# A minibinder against a Rhizobium DUF4352 protein

The target is a DUF4352 domain-containing protein from Rhizobium.

Target sequence: MIGRGLVFGIILAASSGVAKADEKPGNDAAFQCVAKSDFEETSSAVKEVRLANFTISEKVAAWNDQVAGVSISLAIQSQVSTDLYFAADFLLLDTAGEPVAALNVNPPEFKVEKGKGAIATGGTAIAPGALARTQRICMRWFVFQLPEGM

Starting binder sequence: HYSVSTLFSEMMSALRREGDFPREKIERIFDIFASFMKNGISSDELDDLKEKIDSKSSEELLDLYEKVAEKLR

Predicted structure:
């Protein structure tokens, strides 16, 4: 196994493992999942893009204790020689594997400038206590090279 | 004008208001909005889609939004 032209074979195998129609590992064959307690210690890397400093929090509205939001942030560091599109999807699951919240996060304009870092943020409305009921956080992300001039 | 992120949040809220938050519909919303962002949905198209949220069921919205995402490809 040489680490240059064989990356495509690895990508294909990962897609096969996630895209199988008849079998899914756990409740989220298309996502990578961690326990909620491990979430803020998580880091990830895809080629020359690193993700770290994950945070998650719930805030209940001061004006109505029946209204709450959940927020996620993460740091992106790129060493890719082109500008990148970045977005990440998050699915919060209870102990039964049922969704309690879903959200996406992105940097400003969904863009990470070549060779730079960015902070991706996002949030969504939830029922109060949804984060407390969360046991697993599943995530996937989309990284594409942007055409020059974009 | 509405952004893609605003429309995503409104779709998730509409789904939650129906009292049924199934993973299958959530994943469809994720895929629709990934397509909108990748393929460059216009602000006029977003406004048109937003106008439909309060008048359609979540399944009708998902079917409509999936057709728009396919057309953008």

All structures and binding outcomes described here are computational predictions, and none has been measured.

## The start of helix 2 and target L91

I26W, in helix 2 of the binder, is computed to be strongly unfavorable relative to the starting design, which serves as the reference until a mutant improves on it. Binder I26 rests against target L91 and P99, an aliphatic side chain on a nonpolar patch. With tryptophan in its place, the binder cannot be positioned reliably on the target. The indole is probably too large for the space that isoleucine fills.

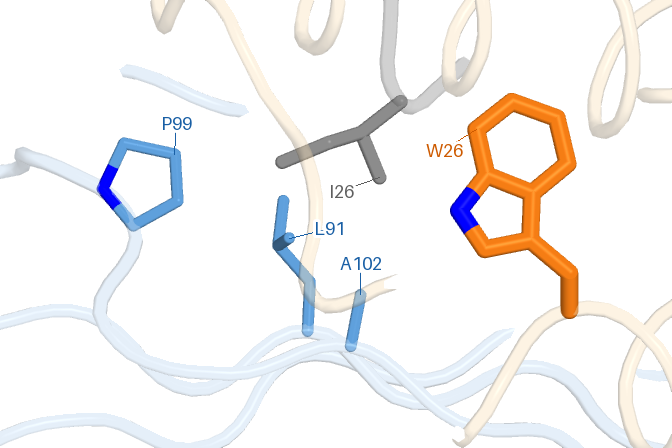
I26W is overlaid on the reference pose, with the old side chain in gray, the new one in orange, and target L91, P99 and A102 in blue. Throughout, dashed lines are the polar contacts of just the one model drawn; some don't hold up in repeat predictions, and the text doesn't count them.

R23A, one turn earlier in the same helix, has a large negative predicted effect. Binder R23 lies against target L91, whereas the alanine mutant has no dependable binding mode. Although arginine ends in a charge, its methylene groups can cover a hydrophobic neighbor, and a lone methyl may fall short of the leucine.

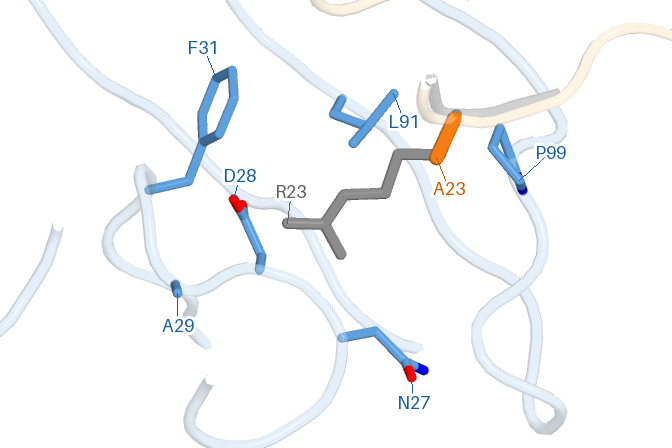
R23A is overlaid on the reference pose near target F31, L91 and P99.

For R23I the predicted effect is negative, though less so than for alanine. The placement of this mutant is also uncertain, so it is unclear whether isoleucine takes over the contact with target L91. Its extra carbons may recover some of the packing that alanine gives up.

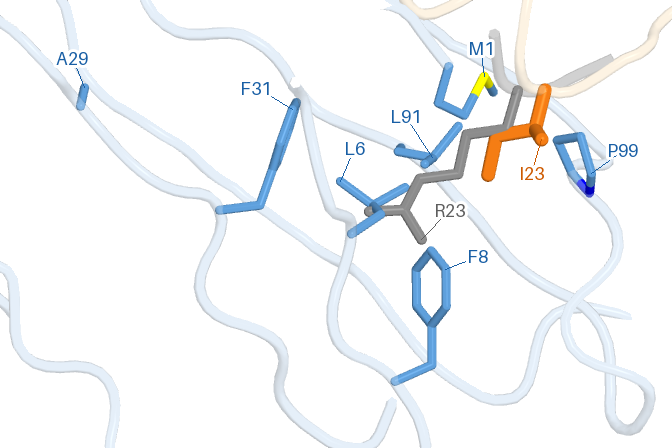
R23I is shown with nearby target residues, including F31, L91 and P99.

## Helix 1 and the connecting loop

The helix 1 mutation R16N is computed to be unfavorable. In the reference, binder R16 forms a hydrogen bond with the backbone of target A125, while the mutant yields no trustworthy model of the complex. Asparagine can also donate hydrogen bonds, but it is much shorter and may be unable to reach the target's main chain.

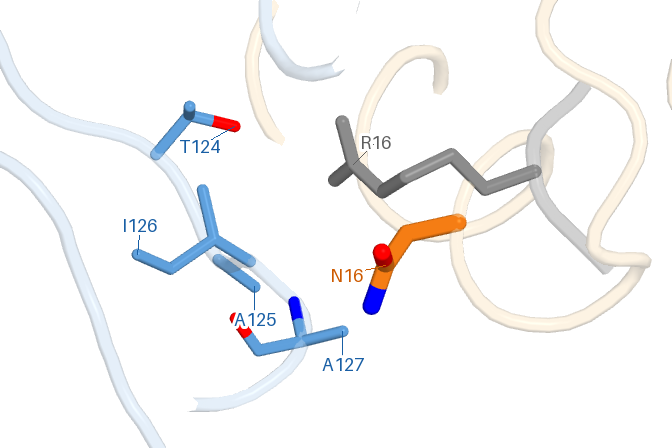
R16N is shown beside target T124, A125, I126 and A127.

P22S, in the loop leading into helix 2, has a large positive predicted effect. Binder P22 makes no consistent contact with the target, and the serine only grazes target P99. Elsewhere, binder K38 comes to rest on target F142, and binder R16 loses its hydrogen bond to target A125. These small shifts do not account for so large a gain. One possibility is that serine, a common cap at the start of a helix, helps the loop and helix 2 settle in a better arrangement. The P22S mutant becomes the reference.

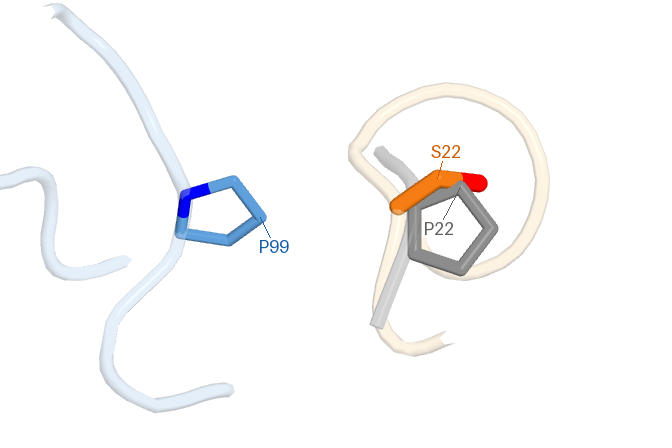
P22S is shown next to target P99.

## Across the target's strands

With S22 in place, F8V in helix 1 is computed to be highly unfavorable. The ring of binder F8 lies over target strand residues L103 and N104, and the valine mutant cannot be placed with confidence. A flat ring can cover a stretch of strand that a short, branched side chain probably leaves exposed.

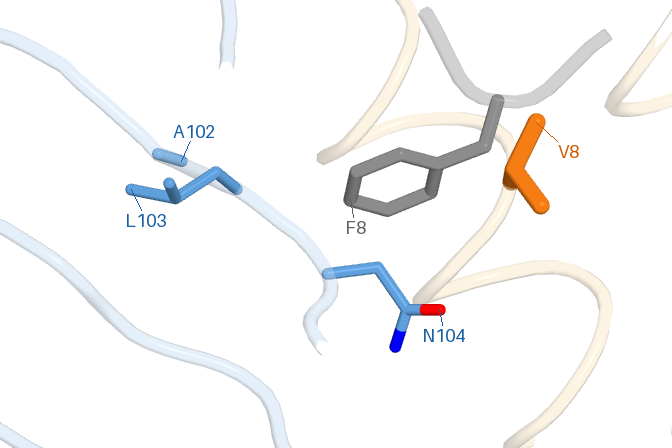
F8V is shown with target A102, L103 and N104.

The predicted effect of D31K, a charge reversal in the middle of helix 2, is strongly negative. Binder D31 forms a salt bridge with target R140, and no reliable complex emerges once it becomes lysine. The likely cause is electrostatic, since the mutation removes an attraction and would bring two positive groups together.

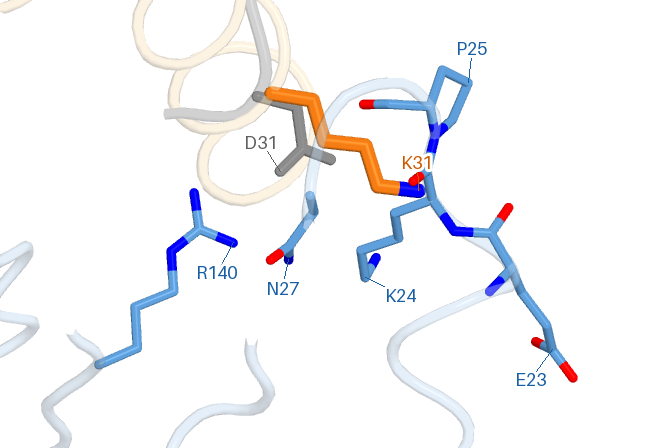
D31K is overlaid on the reference pose near target R140, E23, K24, P25 and N27.

F8W enlarges the aromatic side chain in helix 1 and is computed to be very unfavorable. The phenylalanine's packing against target L103 and N104 gives way to an ill-defined binding mode. Taken with F8V, this suggests that the site selects for size and shape, and that aromatic character alone is not enough.

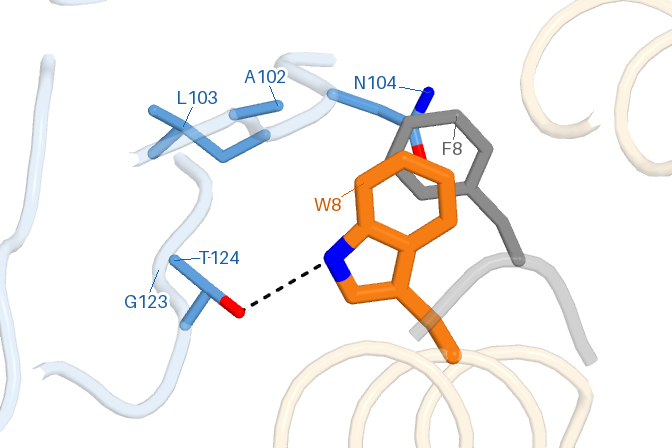
F8W is shown with target A102, L103, N104, G123 and T124.

At the start of helix 2, R23W has a large negative predicted effect. Arginine sits against target L91, but the tryptophan mutant finds no convincing position on the target. As alanine and isoleucine also fall short, hydrophobicity alone seems a poor guide here. The position may favor a long, flexible chain with a polar tip that can remain in water.

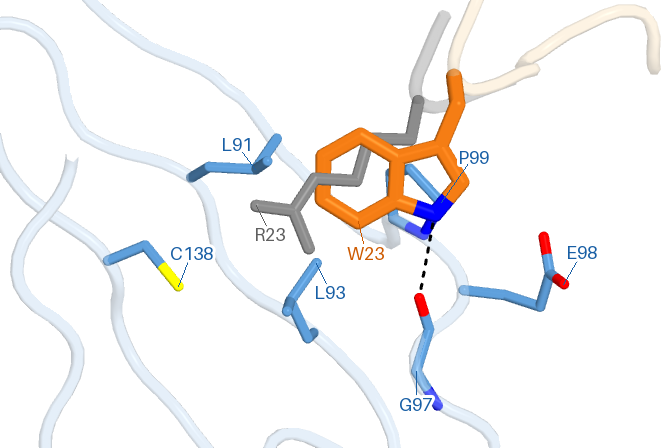
R23W is shown among target L91, L93, P99 and C138.

## Helix 2 beside target Y85 and F110

M37Y, farther along helix 2, is computed to be unfavorable. Binder M37 leans on the rings of target Y85 and F110. Tyrosine keeps both partners and adds target N104, while binder K38 loses its contact with target F142. Touching more of the target does not in itself improve a design, and the rigid ring may adapt to this surface less well than methionine does.

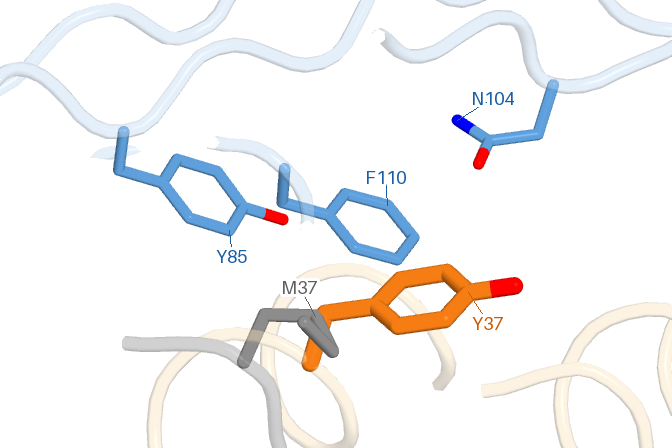
M37Y is shown with target Y85, N104 and F110.

M37V places a smaller side chain at the same position, and its predicted effect is negative. Valine still meets target Y85 and F110. Binder K38, however, moves from target F142 to F144, and binder F21 in the loop parts from target V100. A short, β-branched residue may preserve the local contacts only at the cost of shifting the rest of the binder, and valine is also a poorer helix former than methionine.

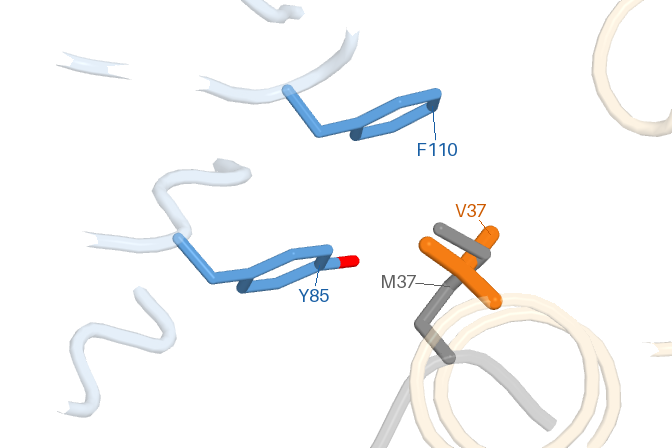
M37V is shown with target Y85 and F110.

## The central patch around target A102 and L91

In helix 1, M12V is computed to be strongly unfavorable. Binder M12 presses against target A102, which valine hardly reaches. Closer packing of binder A34 on target F142 does not make up the difference. Because the target's alanine projects so little from its strand, the binder probably has to supply the length that closes the gap.

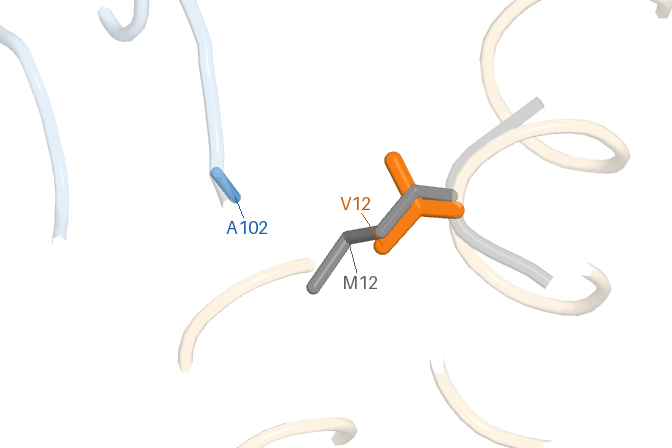
M12V is shown opposite target A102.

F30G removes a side chain from the middle of helix 2, with a strongly negative predicted effect. Binder F30 spans target F31, D89 and A102, linking a loop to the strands. Without the ring, the binder has no well-determined place on the target. Glycine would both leave a cavity and loosen the helix, and this mutant cannot separate the two costs.

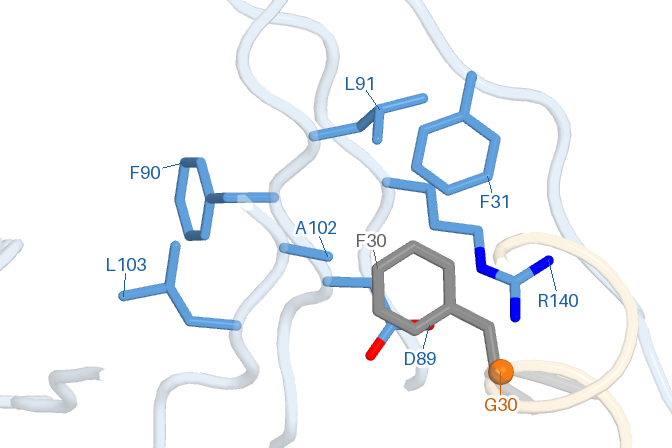
F30G is overlaid on the reference pose among target residues that include F31, D89, L91 and A102.

R23I, this time in the reference that carries S22, is computed to be unfavorable. Here the contacts can be read: isoleucine retains the arginine's partner, target L91, and adds target L93 and P99. Binder A34 settles against target F142, but binder E27 leaves target F31 and binder K38 leaves target F142. The added nonpolar packing may come with a less suitable seating of helix 2. Arginine outranks isoleucine with either proline or serine before it, and it stays in the reference.

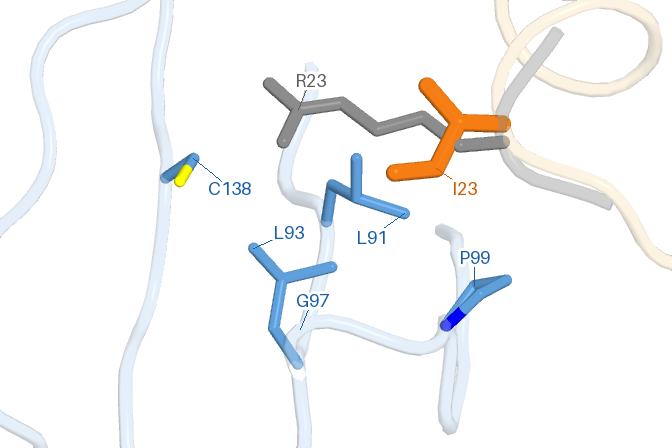
R23I is shown with target L91, L93, G97, P99 and C138.

## The edge at target N104, N106 and F110

M37K puts a charged side chain into helix 2, and the predicted effect is positive. Lysine keeps the methionine's contact with target F110 and gives up the one with target Y85. In helix 1, binder F8 gains target A102 and binder R16 gains target I126. In helix 2, binder E27 loses target F31 and binder K38 loses target F142. Those same two losses accompany R23I, so they do not by themselves decide an outcome.

Like methionine, and unlike tyrosine or valine, lysine is long, unbranched and flexible, which may be the shape this position prefers. Its charge might also suit nearby target D89, although no salt bridge is seen. M37K is carried forward with P22S in the new reference.

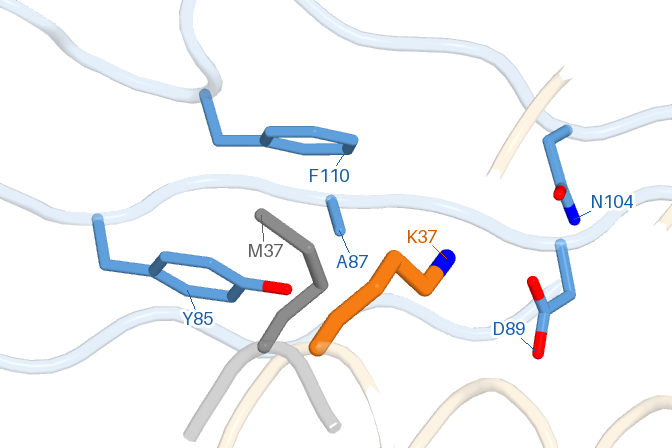
M37K is shown with target Y85, A87, D89, N104 and F110.

S5N, early in helix 1, is computed to be favorable. Binder S5 only brushes target N106, whereas asparagine forms a hydrogen bond with it and also lies against target N104. Binder F8 meanwhile loses its contact with target L103. An amide can both donate and accept hydrogen bonds, and the slightly longer side chain appears to bring it within reach of these polar partners. The mutation is kept.

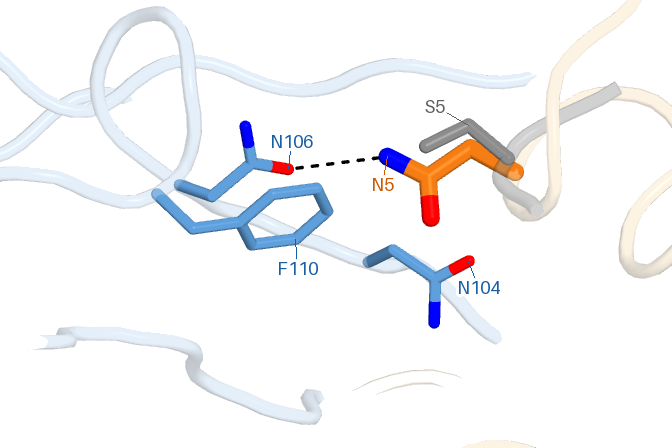
S5N is shown with target N104, N106 and F110.

## The interface as a whole

The best design in the series combines S5N, P22S and M37K. It ranks far above the starting design in predicted binding, and its interface is modelled with confidence.

Final binder sequence: HYSVNTLFSEMMSALRREGDFSREKIERIFDIFASFKKNGISSDELDDLKEKIDSKSSEELLDLYEKVAEKLR

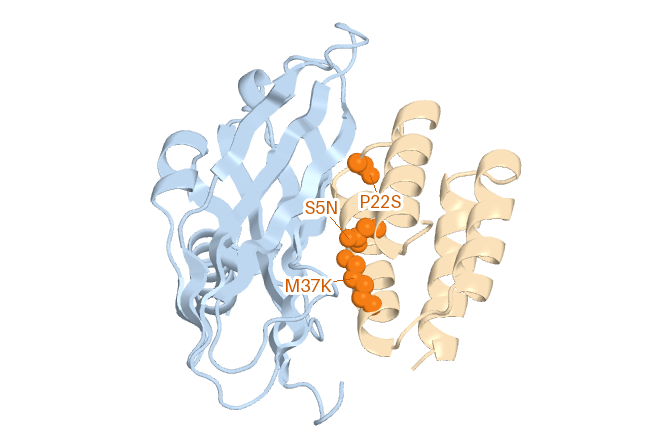
The whole final complex is shown with the target in pale blue, the binder in pale orange, and the side chains introduced by S5N, P22S and M37K as orange spheres.

The predictions favor a binder that covers the target's nonpolar surface around L91, P99 and A102 with side chains of closely matched size. On the binder, this means phenylalanine at 8 and 30, a long methionine at 12 and a compact isoleucine at 26. Binder F21 extends the cover over target P99, V100 and A101, and binder A34 and K38 meet target F142 and F144 respectively, though no mutant tests these positions.

Around that core, the favored binder residues are polar. D31 pairs with target R140, and N5 forms a hydrogen bond with target N106. Arginine is preferred at binder position 23, against target L91, and at position 16, where in the final model it bonds to the backbone of target V100 and lies along target I126. A flexible lysine suits binder position 37 beside target F110, and serine is strongly preferred to proline at position 22 despite making almost no contact.

The changes that the predictions advise against are shortening the binder's side chains at 8, 12, 16, 23 or 30, introducing tryptophan at 8, 23 or 26, placing a positive charge at 31, and putting tyrosine or valine at 37.